A tryptophan in a loop is the landmark of this site on a flavodoxin-like domain-containing protein from Methanomassiliicoccales. The binder is a helical miniprotein of 64 residues. All structures here are computed, and every effect on binding is a judgment drawn from a predicted interface, with nothing measured.

Target: MSDILVAYYSRAGENYFGGSKRYIKVGNTKRAAESIAASVGADIFEIRQKVPYSDVYDECIAQAKDDLRKKARPEIEGFPEKTGYRTMVLAYPNYWGTVPMAVLTFLEGFSTDGMRILPLCTNEGSGMGRSESDIKAACPDAEIGEGLEVPGSSVGTAGAEKRISDWLKAAGL

Starting binder: SLLDYVEELGMGPYRDPAEFAEEEGKYNPKVRELLEEALRRLETADPEEKRRIIEEFAGRVTVN

That tryptophan is the target's W96. At the start, the binder's M11 and T62 lie against it, while V63 and N64 hydrogen-bond to the target's Y57 and N94, respectively. Each mutant is built from the best design so far, the incumbent, and compared with it. Substitutions always refer to the binder.

## G10E+E56F

How is predicted binding affected by G10E+E56F? Negatively, so the starting design stays. Loop residue G10 only grazes the target's K65, and E56 in helix 4 is similarly marginal at the target's Y16 and G19. The mutant cannot be placed with confidence. Losing a flexible glycine or adding a bulky ring could be responsible.

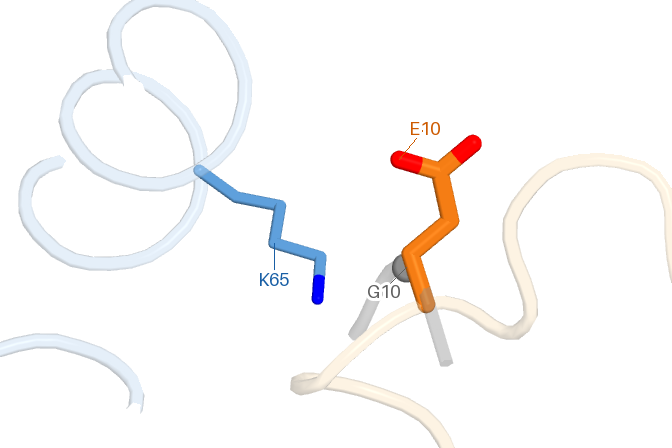
G10E near the target's K65, with the mutant laid onto the earlier pose, the old side chain gray, the new one orange and target residues blue. These views use one predicted model apiece and draw its polar contacts as dashes; some don't hold up in repeat predictions, and the text doesn't count them.

## E56D

What is the computed binding outcome of E56D? No meaningful shift. The shorter acid packs against the target's Y16 and hydrogen-bonds to it, but the binder's E55 loses its own bond to Y16, and N28 leaves the target's G129. Gains and losses may cancel. E56 stays.

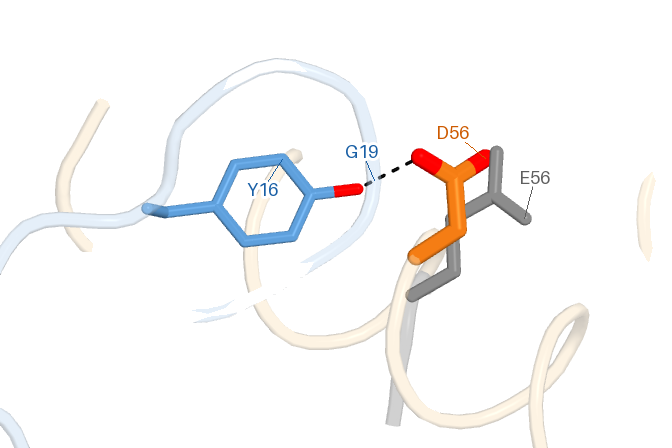
E56D beside the target's Y16 and G19.

## Y27R

What would you expect Y27R to do to binding strength? Probably strengthen it greatly, and this mutant becomes the incumbent. In helix 2, tyrosine touches the target's L68 and forms a backbone hydrogen bond with its R130. Arginine instead lies against R130, despite their like charges.

The wider rearrangement may matter more. The binder's P17 and F20 move onto the target's W96, and E24 forms a salt bridge with R130, while L9 and M11 leave the target's I61 and W96. Removing tyrosine seems to let helix 2 settle differently.

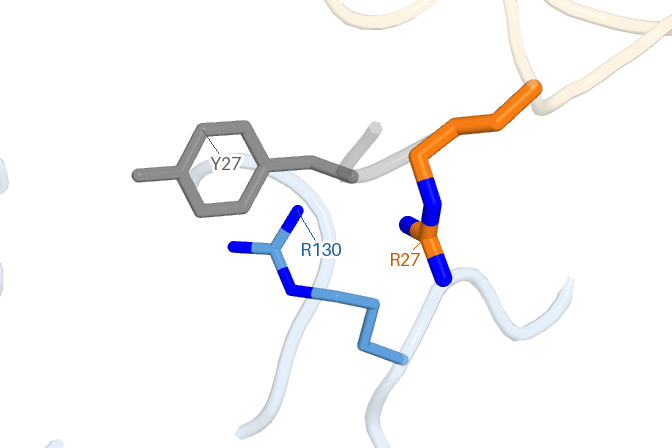
Y27R beside the target's R130, with the old binder laid onto the new pose.

## R27M+E55R

Would R27M+E55R likely compromise the binder's hold? Yes, the predicted loss is severe, and both are dropped. R27 rests on the target's R130, whereas E55 in helix 4 has no stable contact. No reliable pose emerges, so neither the lost charge at 27 nor the reversed charge at 55 can be singled out.

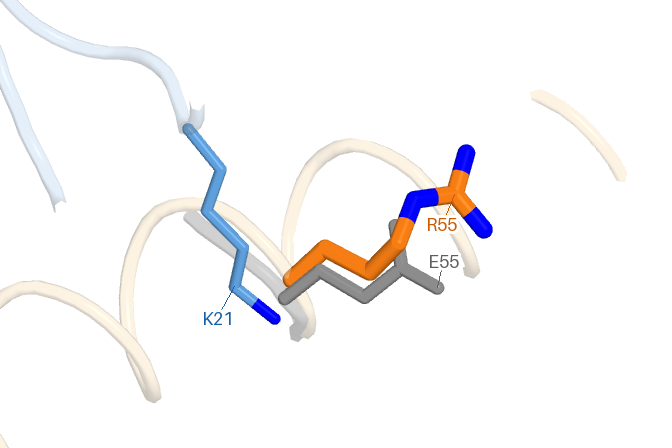
E55R near the target's K21, with the mutant laid onto the earlier pose.

## P17Q

How does P17Q affect predicted binding? Positively, and it is carried forward. Proline in helix 2 touches only the target's W96, while glutamine also reaches its I61. The binder's D16 gains a salt bridge to the target's K65 and F20 gains G97, although T62 loses its hydrogen bond to Y57. A longer, flexible side chain plausibly spans this patch better.

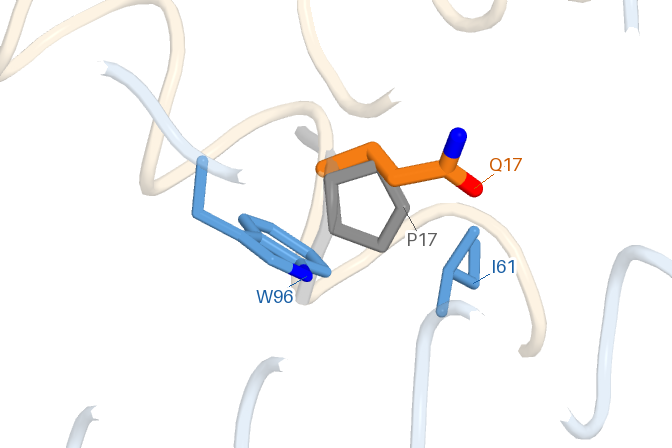
P17Q with the target's I61 and W96.

## P13E+D16E

What binding outcome is predicted for P13E+D16E? No real shift, so neither is kept. Both sit in helix 2, where position 13 has no lasting target contact either way. E16 gives up aspartate's salt bridge to the target's K65 and only brushes K65, R69 and W96, suggesting that the bridge contributes little.

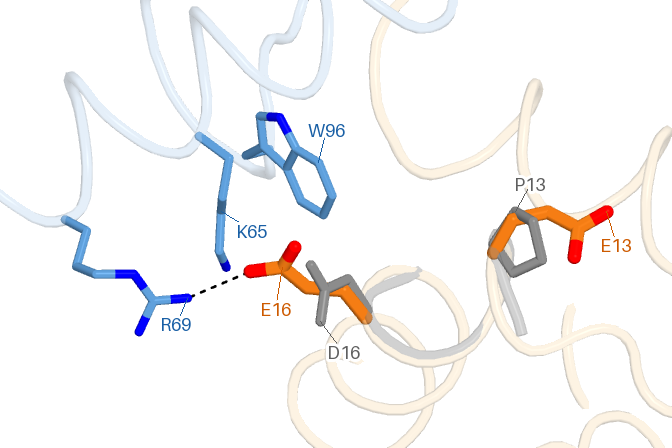
P13E+D16E, with the target's K65, R69 and W96.

## L34Q+G59N

What should L34Q+G59N do to the modelled strength of binding? Probably strengthen it, and both join the incumbent. In helix 3, leucine's packing on the target's G125 becomes a hydrogen bond from glutamine to that residue's backbone. In helix 4, glycine hardly meets the target's Y16 and Y57, but asparagine packs on both and bonds to Y57 through its own backbone. The gain survives the loss of the binder's D16 salt bridge, though the credit cannot be divided.

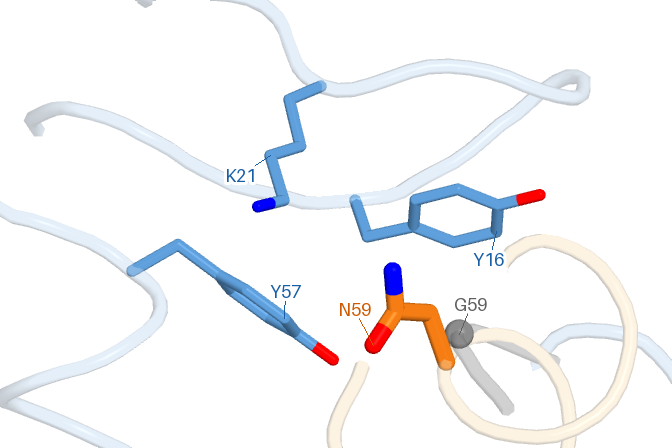
G59N among the target's Y16, K21 and Y57.

## D16E

Would D16E alone be expected to loosen the hold? Unlikely; it probably stays the same. Aspartate now just skims the target's K65 and W96, and the longer glutamate packs against K65. That contact seems too peripheral to matter, and D16 remains.

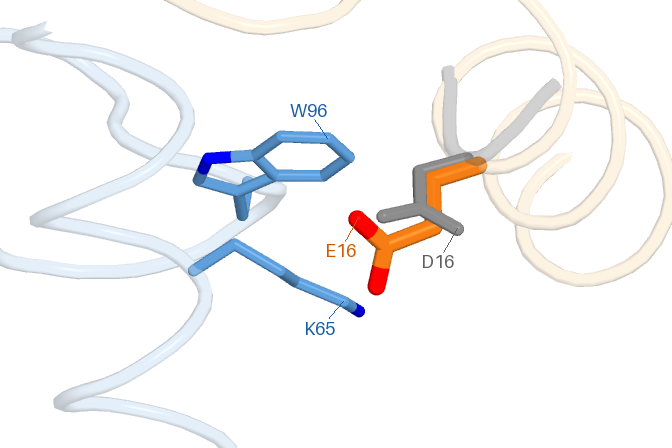
D16E near the target's K65 and W96.

## F20S

How does predicted binding respond to F20S? Very negatively, so F20 stays. From helix 2, phenylalanine covers the target's W96 and G97, whereas serine touches only W96. Glycine leaves its backbone open to a flat ring, and small, polar serine presumably cannot bury that surface.

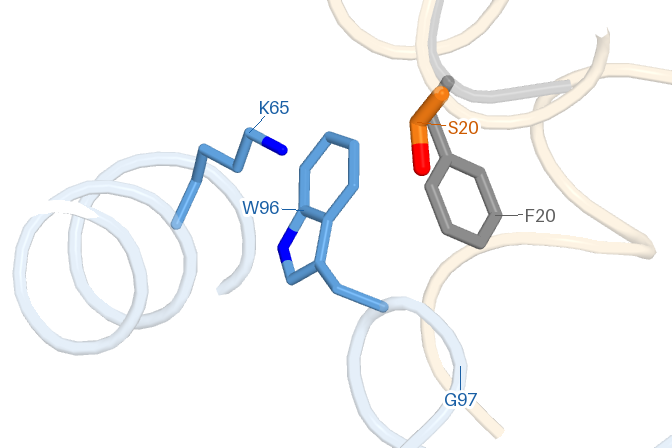
F20S with the target's K65, W96 and G97.

## Q17I

What is the modelled binding outcome of Q17I? A large reduction, and Q17 is retained. Isoleucine keeps the target's W96 but loses I61. The binder's K30 and V63 also lose packing on the target's E149 and W96, respectively. Like proline, branched isoleucine seems to lack the necessary reach, however well its hydrophobicity might suit these neighbors.

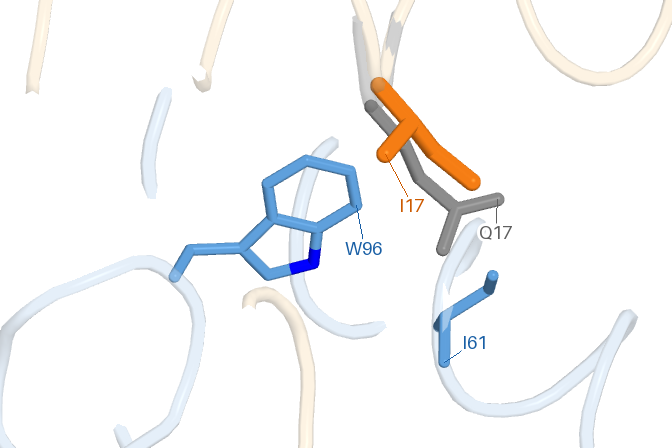
Q17I with the target's I61 and W96.

## N28D

What would you expect from N28D for binding strength? Probably a weakening, so N28 stays. This loop asparagine hydrogen-bonds to the backbone of the target's S126, while aspartate scarcely reaches S126 or G129. The binder's V31 also leaves S126, although V61 arrives there. The amide likely donates a hydrogen bond that a carboxylate cannot.

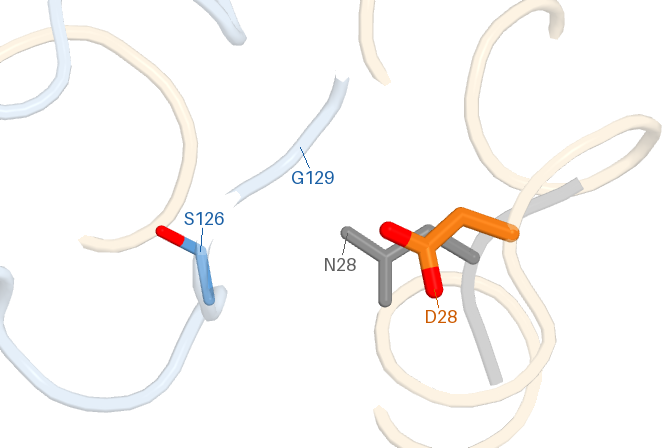
N28D near the target's S126 and G129.

## F20Y

Is F20Y likely to compromise the hold? No; the predicted hold is about the same, and F20 remains. Tyrosine preserves the packing on the target's W96 and G97 and adds a hydrogen bond to the G97 backbone. The ring appears to do the work, with the new bond perhaps only repaying the hydroxyl's lost water.

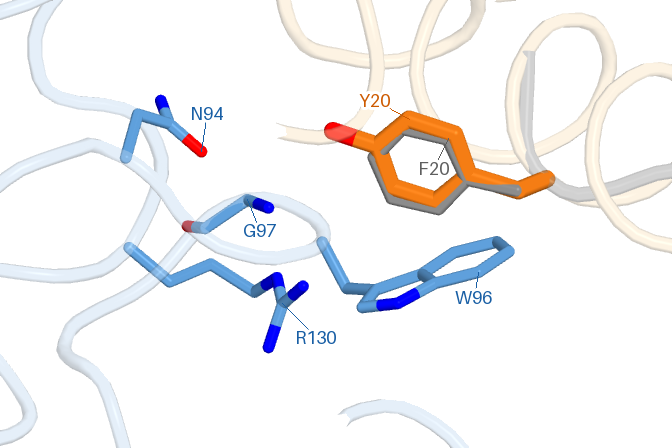
F20Y among the target's N94, W96, G97 and R130.

## Q34I

How is computed binding affected by Q34I? It isn't, really, and Q34 stays. Isoleucine replaces the hydrogen bond to the target's G125 with packing, while the binder's D16 and R60 regain polar contacts. Glutamine's bond looks dispensable, which hints that G59N mattered more in the earlier pair.

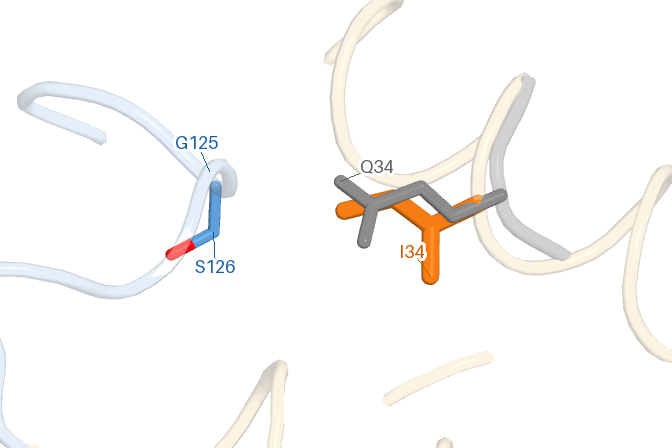
Q34I beside the target's G125 and S126.

## R27Q

What is the predicted outcome of R27Q for binding? No meaningful change, so R27 stays. Glutamine removes the like-charge pairing with the target's R130 but also most of the contact. This supports the inference that Y27R helps mainly by removing tyrosine.

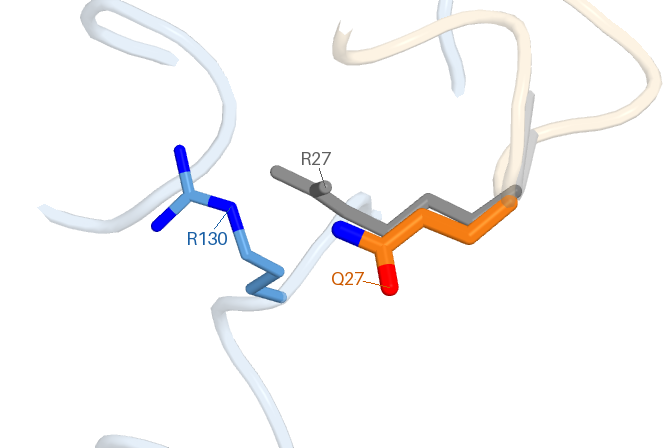
R27Q near the target's R130.

## D16E+R27E

What would you expect D16E+R27E to do to binding, if anything? Probably nothing, and the incumbent stands. E16 finds a salt bridge with the target's R69, while E27 makes no consistent contact despite being opposite in charge to the target's R130. Complementary charges alone seem to buy little here.

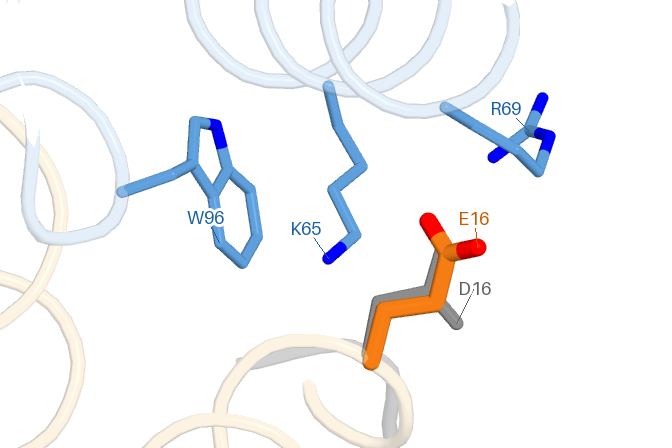
D16E with the target's K65, R69 and W96.

## R60H

Would R60H likely weaken the hold? Yes, the prediction is weaker, and R60 is kept. Arginine in helix 4 lies against the target's E124. Histidine does too, and adds a hydrogen bond to its backbone, so the contacts do not explain the decline. Losing a positive charge near that acid is one possibility.

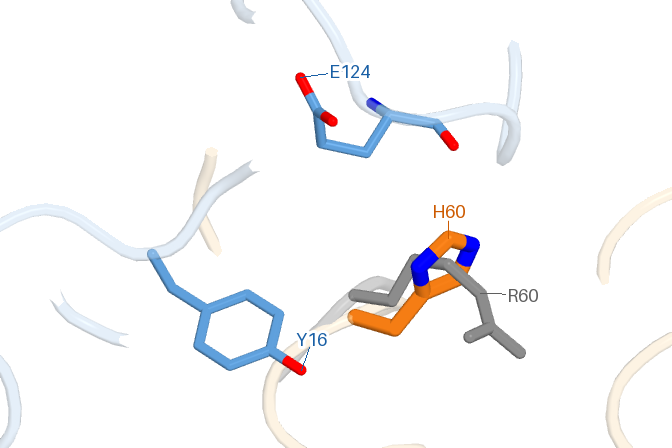
R60H with the target's Y16 and E124.

## E24P+R60F

How does E24P+R60F affect modelled binding? Very negatively, and both are discarded. The substitutions remove E24's salt bridge to the target's R130 and the arginine beside its E124, leaving no trustworthy pose. Proline may also disrupt helix 2, but the causes cannot be separated.

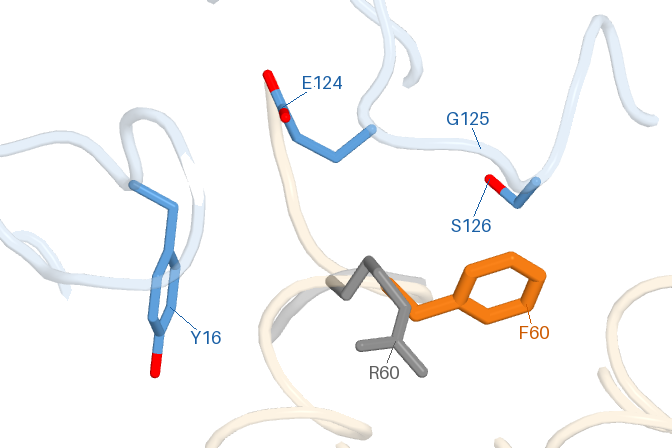
R60F near the target's Y16, E124, G125 and S126, with the mutant laid onto the earlier pose.

## F20M

What binding outcome is computed for F20M? A steep reduction, so F20 stays. With methionine replacing the ring on the target's W96 and G97, the binder has no dependable placement. Taken with serine and tyrosine, this suggests that the position needs a flat aromatic face as well as hydrophobicity.

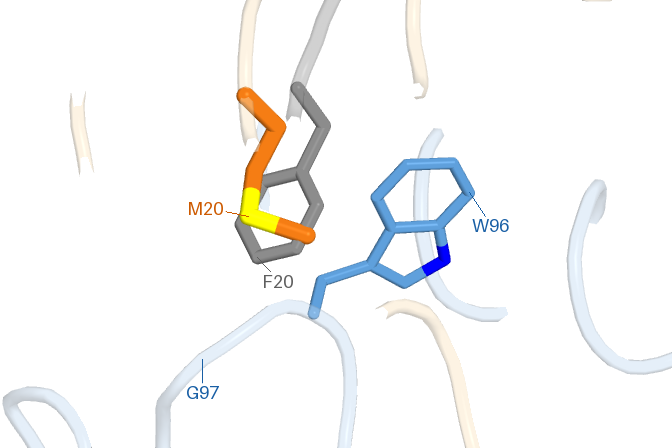
F20M near the target's W96 and G97, with the mutant laid onto the earlier pose.

## Q34N+N59M

What would you expect Q34N+N59M to do to binding strength? Probably weaken it, so neither is kept. N34 still bonds to the backbone of the target's G125. M59 packs on the target's Y16, Y57 and now K21, but loses the backbone hydrogen bond to Y57. The binder's R60 gains contacts while R27 and K30 lose packing. The missing Y57 bond is a plausible cause, though neither substitution is tested alone.

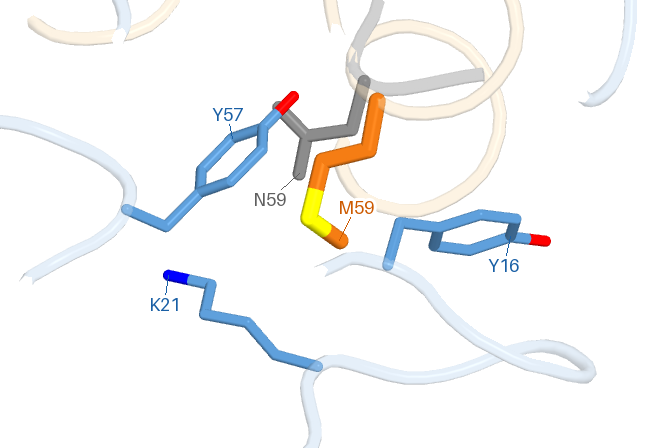
N59M among the target's Y16, K21 and Y57.

## What this target wants

The best design combines Y27R, P17Q, L34Q and G59N. It has a confidently modelled interface and is predicted to bind far better than the start.

Final binder: SLLDYVEELGMGPYRDQAEFAEEEGKRNPKVREQLEEALRRLETADPEEKRRIIEEFANRVTVN

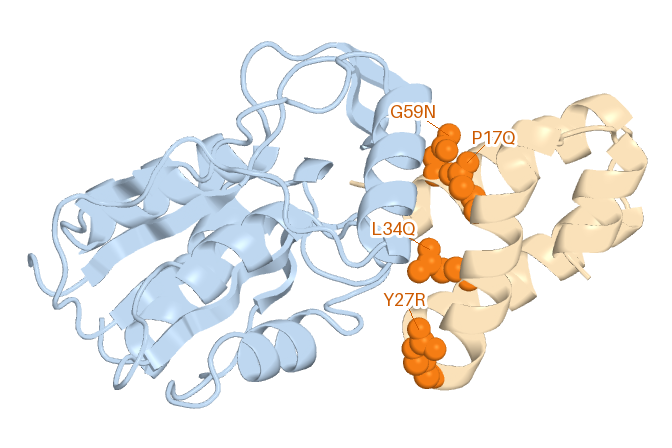
The final complex, with the target pale blue, the binder pale orange and side chains that differ from the start as orange spheres.

The predictions favor a binder built around the target's W96, with an aromatic ring at binder position 20 covering W96 and G97, and glutamine at 17 reaching I61. They also favor N28's amide at the target's S126 backbone, R60 beside its E124 and, less certainly, N59 against its Y16 and Y57. The binder's T62, V63 and N64 provide backbone hydrogen bonds, and E24 and K30 pair with the target's R130 and E149, but none is tested individually.

Binder positions 16, 34 and 56 tolerate some variation, and 27 accepts arginine, glutamine or, alongside D16E, glutamate. The predictions disfavor tyrosine at 27, serine or methionine at 20, proline or isoleucine at 17, aspartate at 28 and histidine at 60. Extra polar contacts at the edges offer little computed gain compared with a close fit around the tryptophan.